# A minibinder for acireductone dioxygenase

How should a small helical protein meet a surface where hydrophobic side chains lie among acids, bases and exposed backbone? This site on acireductone dioxygenase from Puccinia graminis f. sp. tritici poses that problem.

Target sequence: MRAYIYDEESQLSPQDEHESSQSVSKQELEKLGVLYWSIDSIDQVNSIAIQRDYKNRDQIICSPQAMGDIYQQKLDTFFEEHLHEDEEIRWVVEGSGYFDVRDQTDQRWVRIKVEKGDLLVLPPGIFHRFTVDKDNYIKAMRLFKDEPKWVALNRSTESESNPYRKAYIEQVGKAMTMGAF

Starting binder, the first working design: GLHISASLLRRVAERVIEEFGEGKEGIREQSREILDELAEIDPDDDEAVERLFYALDRIADLYMVEPEEVLAIARELQ

All structures and effects on binding here are computed, not measured. Mutations always refer to the binder.

## The loop before helix 2

Problem: Binder K24 and I27 both rest on target M67 and I70, and K24 forms a salt bridge with target D69. What is the verdict on K24W with I27S?

Solution: Predicted to be detrimental. The binder docks differently: W24 lies against target R57, D58 and M141 with a backbone hydrogen bond to N56, while S27 only grazes the target. Losing the original hydrophobic contacts may explain the move. Neither mutation is kept.

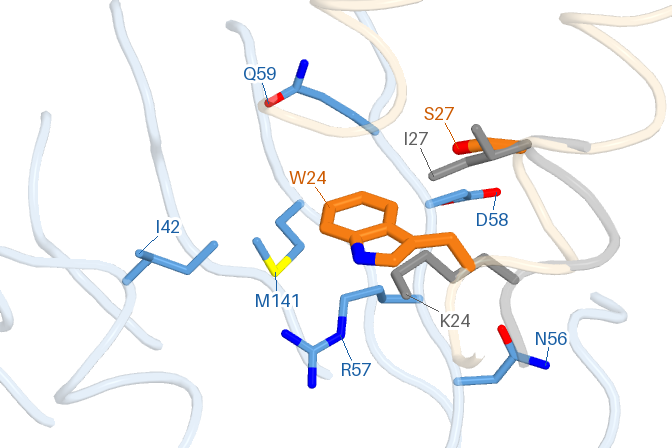
K24W and I27S near target N56, R57, D58 and M141, with the old binder overlaid on the new pose (old side chains gray, new orange, target blue). In every panel, a dashed line is a polar contact in that particular model; the text goes by what most predictions agree on, which may be fewer bonds.

Problem: Is binding up, down or flat after K24W alone, which replaces the lysine touching target M67, D69 and I70?

Solution: Sharply down in the prediction, with no reliable placement of the binder. Tryptophan cannot form the salt bridge and may be too bulky here. The working design stands.

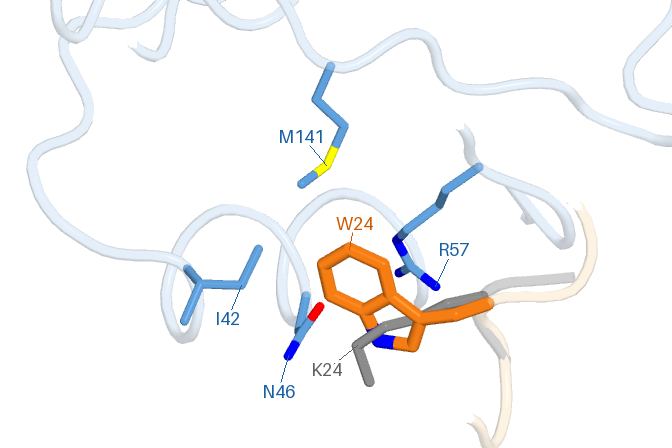
K24W near target I42, N46, R57 and M141, with the old binder overlaid on the new pose.

## Helix 3 and the interface loops

Problem: Binder E50 has no lasting target contact. Binder R58 pairs with target D58, touches P148 and sits near the like-charged R142. Do E50H and R58I make the association less stable?

Solution: Yes, it is predicted to be far less stable, and both are dropped. No dependable pose emerges. Branched isoleucine may fit poorly, but its effect cannot be separated from the histidine's.

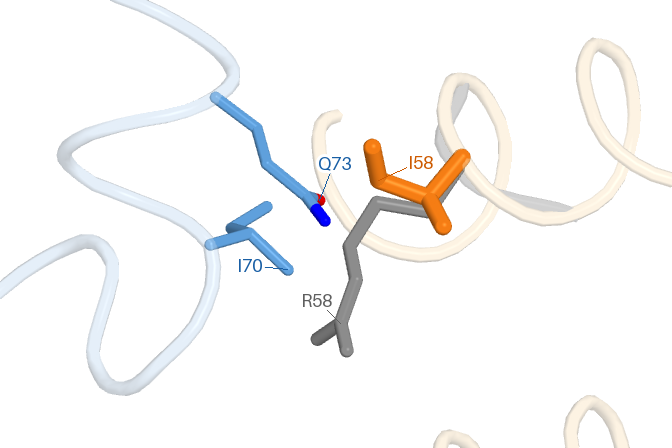
R58I near target I70 and Q73, with the old binder overlaid on the new pose.

Problem: Binder Y54 lies against target E147 and K149, and binder L62 has a backbone hydrogen bond to target K74. Is Y54R with L62F deleterious?

Solution: No, the pair is predicted to be neutral, and the working design stands. R54 still touches target E147, F62 retains the backbone bond, and binder D61 gains a salt bridge to target K74 and contact with W150. Gains and losses may cancel.

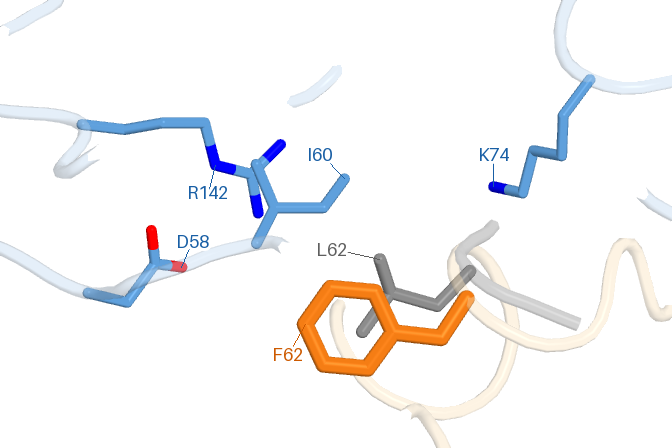
L62F among target D58, I60, K74 and R142.

Problem: Binder E50 makes no steady contact, and R51 only brushes target E147. Should E50K and R51L go into an affinity-maturation round?

Solution: No, they seem to undermine predicted binding and are left out. The binder's placement becomes uncertain, which such sparse original contacts do not explain.

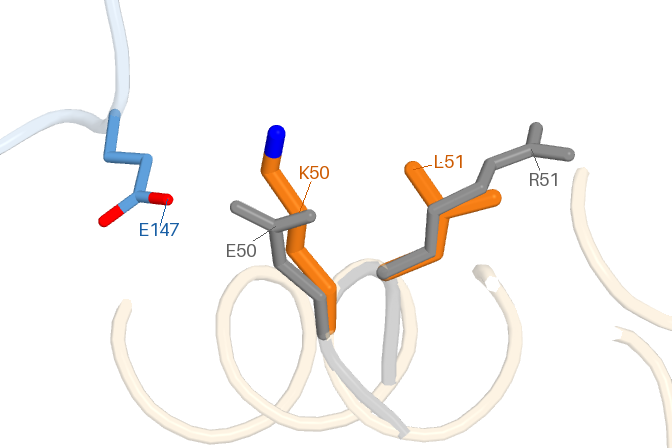
E50K and R51L with target E147, the old binder overlaid on the new pose.

Problem: Binder G23 skims target Q65, M67 and G68, while binder Y54 rests on target E147 and K149. Would G23F with Y54N be a step backward?

Solution: Yes, predicted binding worsens greatly, leaving no trustworthy pose, and neither is kept. The loop may need glycine's flexibility, or asparagine may be too short to replace tyrosine.

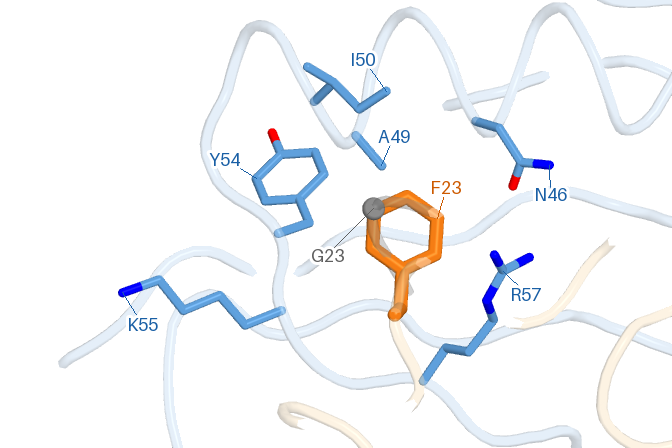
G23F near target N46, I50, K55 and R57, with the old binder overlaid on the new pose.

Problem: Binder L62 meets target K74 through a backbone hydrogen bond. What is the verdict on L62F alone?

Solution: Predicted to be beneficial, so it enters the working design. F62 packs against target R142, and binder D61 gains a salt bridge with target K74. The ring probably fills space that leucine leaves open, which suggests that Y54R offsets this gain in the earlier pair.

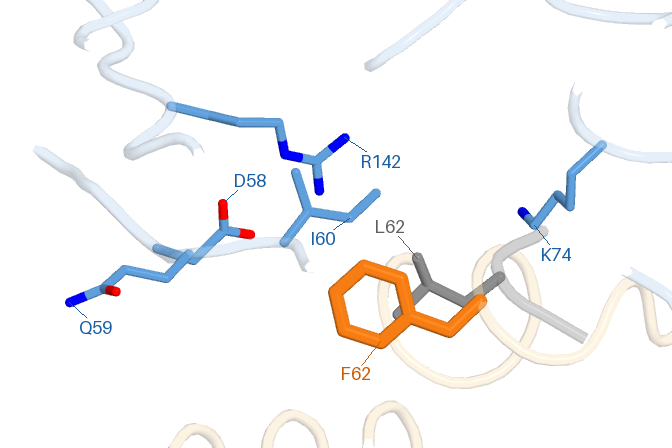
L62F beside target Q59, I60, K74 and R142.

Problem: Binder M64, in the loop after helix 3, nestles against target I70, Q73 and K74. Is binding up, down or flat after M64T?

Solution: Far down, as modelled, and the mutation is discarded. The binder finds no convincing position. Short, polar threonine probably cannot cover this face of the target helix.

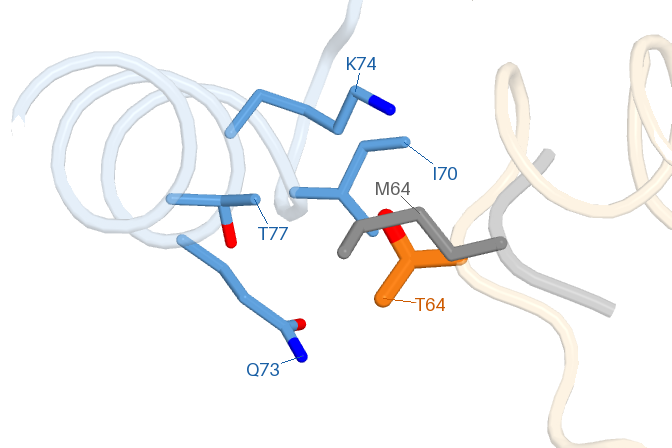
M64T facing target I70, Q73, K74 and T77.

Problem: Binder F53 in helix 3 and L71 in helix 4 have no persistent target contacts. Do F53Y and L71R make the association less stable?

Solution: No, predicted stability is about the same, and neither is adopted. Both positions stay off the target, and changes elsewhere seem to balance. For example, binder Y54 and D57 gain hydrogen bonds to target E147 and W150 respectively, while binder G26 loses its backbone bond to target A66.

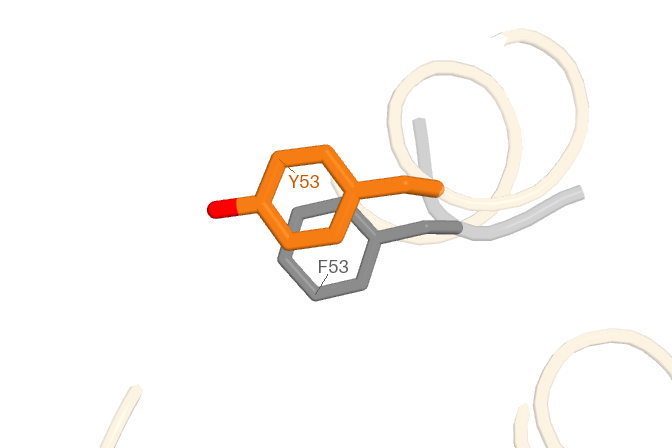
F53Y, with no target residue close enough to draw.

Problem: Binder Y54 contacts target E147 and K149, and binder M64 covers target I70, Q73 and K74. Is Y54R with M64G deleterious?

Solution: Yes, severely so in the prediction, and the working design is unchanged. No pose is dependable. Glycine removes the side chain at 64, so lost packing is a likely contributor, as with M64T, though Y54R may share the blame.

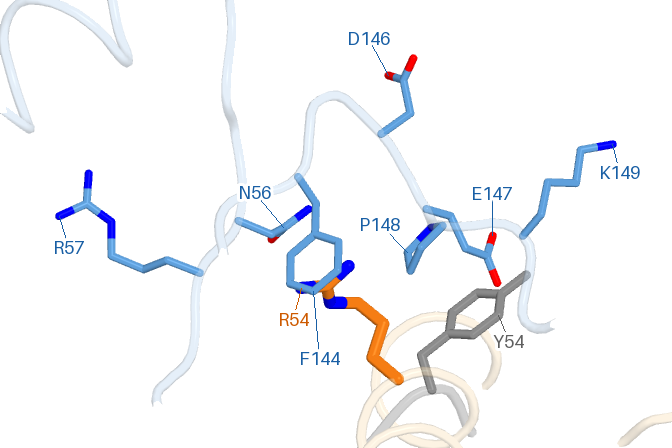
Y54R near target F144, E147, P148 and K149.

## Across helices 2 and 3

Problem: Binder Q30 lies on target Q59 and I60 and hydrogen-bonds to the Q59 backbone; binder E50 has no regular partner. Should Q30L and E50Q go into an affinity-maturation round?

Solution: Yes, they seem to boost predicted binding, and both join the working design. L30 spans target Q59, I60 and I61, while Q50 just reaches target E147. Wider hydrophobic coverage of the strand may outweigh the lost hydrogen bond, although neither mutation is tested alone.

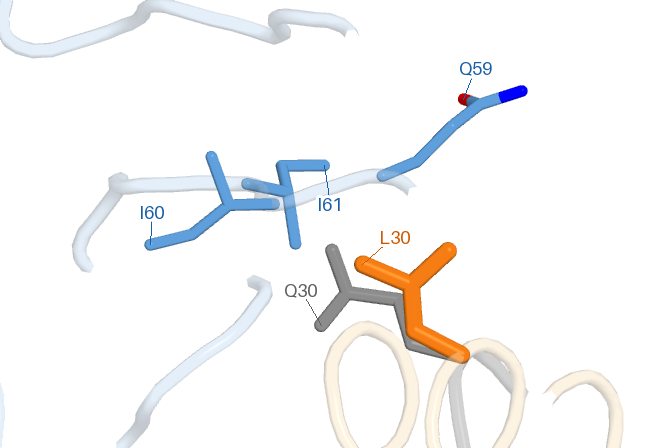
Q30L against target Q59, I60 and I61.

Problem: Binder Y54 still leans on target E147 and K149. Would Y54R by itself be a step backward?

Solution: Yes, predicted binding worsens, so tyrosine stays. R54 forms a salt bridge with target E147, but the ring's packing disappears and binder R58 loses contact with target P148. An exposed charge pair, competing with water, probably cannot repay those losses.

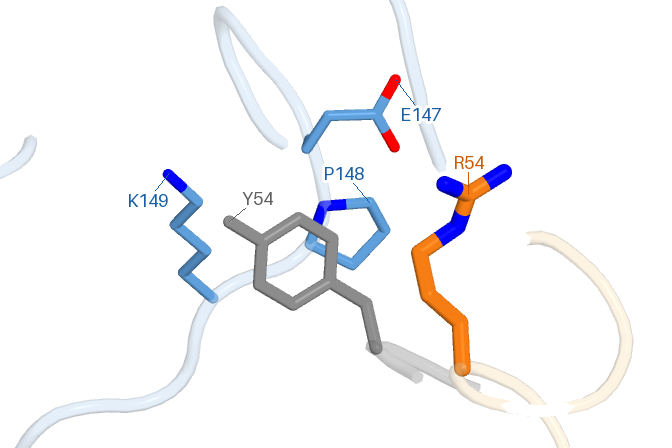
Y54R beside target E147, P148 and K149.

Problem: Binder K24 touches target M67 and I70 and pairs with D69. Binder I27 now shares a backbone hydrogen bond with target A66. What is the verdict on K24Y with I27A?

Solution: Predicted to be strongly detrimental, and both are rejected. The binding mode is unresolved. As with K24W, an aromatic ring may suit this loop poorly, but shrinking I27 could also matter.

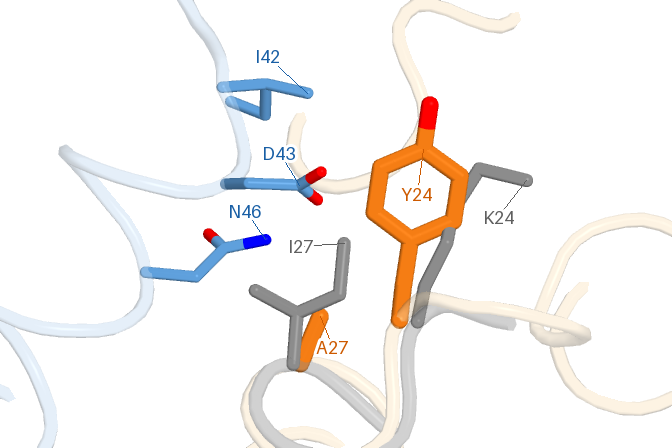
K24Y and I27A near target I42, D43 and N46, with the old binder overlaid on the new pose.

Problem: Binder L30 covers target Q59, I60 and I61. Binder R58 pairs with target D58 and touches P148, close to R142. Is binding up, down or flat after L30M with R58F?

Solution: Steeply down in the prediction, with no credible pose, so neither is carried forward. Rigid phenylalanine may sacrifice the salt bridge without fitting the space, or methionine may cover the strand less well.

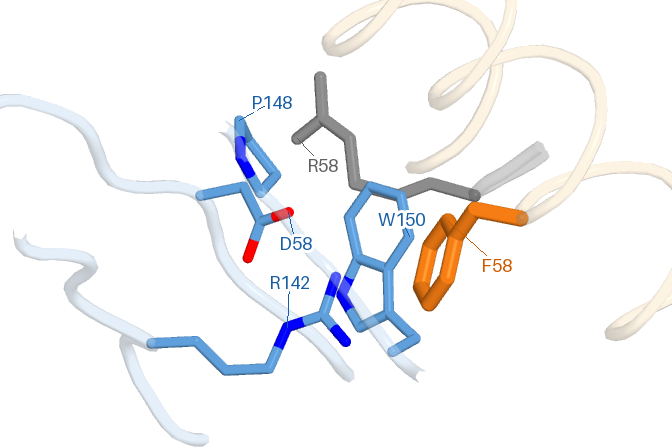
R58F among target D58, R142, P148 and W150.

Problem: Binder R58 still bridges to target D58 beside R142 and P148, and binder M64 sits on target I70, Q73 and K74. Do R58M and M64W make the association less stable?

Solution: No, it is predicted to be far more stable, and both are kept. M58 packs against target D58, F144 and P148, and W64 takes over M64's partners. The pose shifts: binder E25 gains a backbone hydrogen bond with target Q65, and binder E29 reaches target I61. Binder K24 gives up target M67 and D69, and binder I27 loses its bond to target A66.

Flexible methionine may relieve repulsion from target R142 while fitting where isoleucine and phenylalanine might not, and tryptophan may cover more of the target helix. Neither can be credited alone.

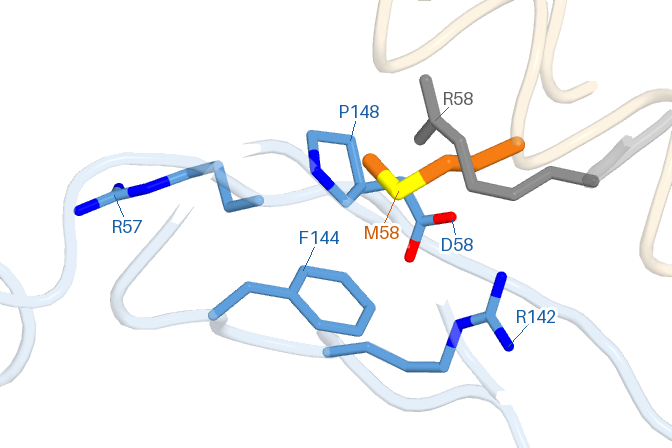
R58M among target D58, R142, F144 and P148.

## The whole interface

This design is the best overall, carrying Q30L, E50Q, R58M, L62F and M64W. Its interface is confidently modelled, and it is predicted to bind far better than the start.

Final sequence: GLHISASLLRRVAERVIEEFGEGKEGIRELSREILDELAEIDPDDDEAVQRLFYALDMIADFYWVEPEEVLAIARELQ

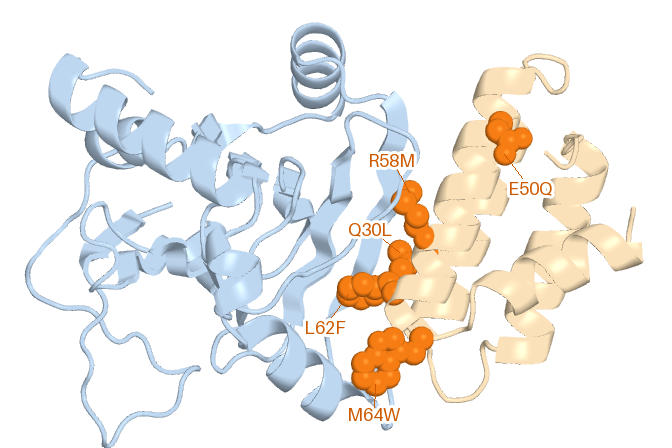
The final complex, target pale blue and binder pale orange, with mutated side chains as orange spheres.

The predictions favor a largely hydrophobic binder face. Phenylalanine at 62, helpful on its own, ends up against target I60, M67 and F78. Paired mutations support leucine at 30 on the target strand, flexible, uncharged methionine at 58 near target F144, and a large hydrophobic residue at 64 against target I70, Q73 and K74.

Around these, they favor tyrosine at 54 against target E147 and P148. The final model also has binder Y63 hydrogen-bonded to the backbone of target I61, backbone bonds from binder E25 and G26 to target Q65 and A66, and salt bridges from binder E29 and E33 to target K139.

The predictions disfavor aromatics at binder position 24, small residues at 64 and arginine at 54, despite its salt bridge. Isoleucine and phenylalanine at 58 are also suspect, though each appears only alongside another mutation.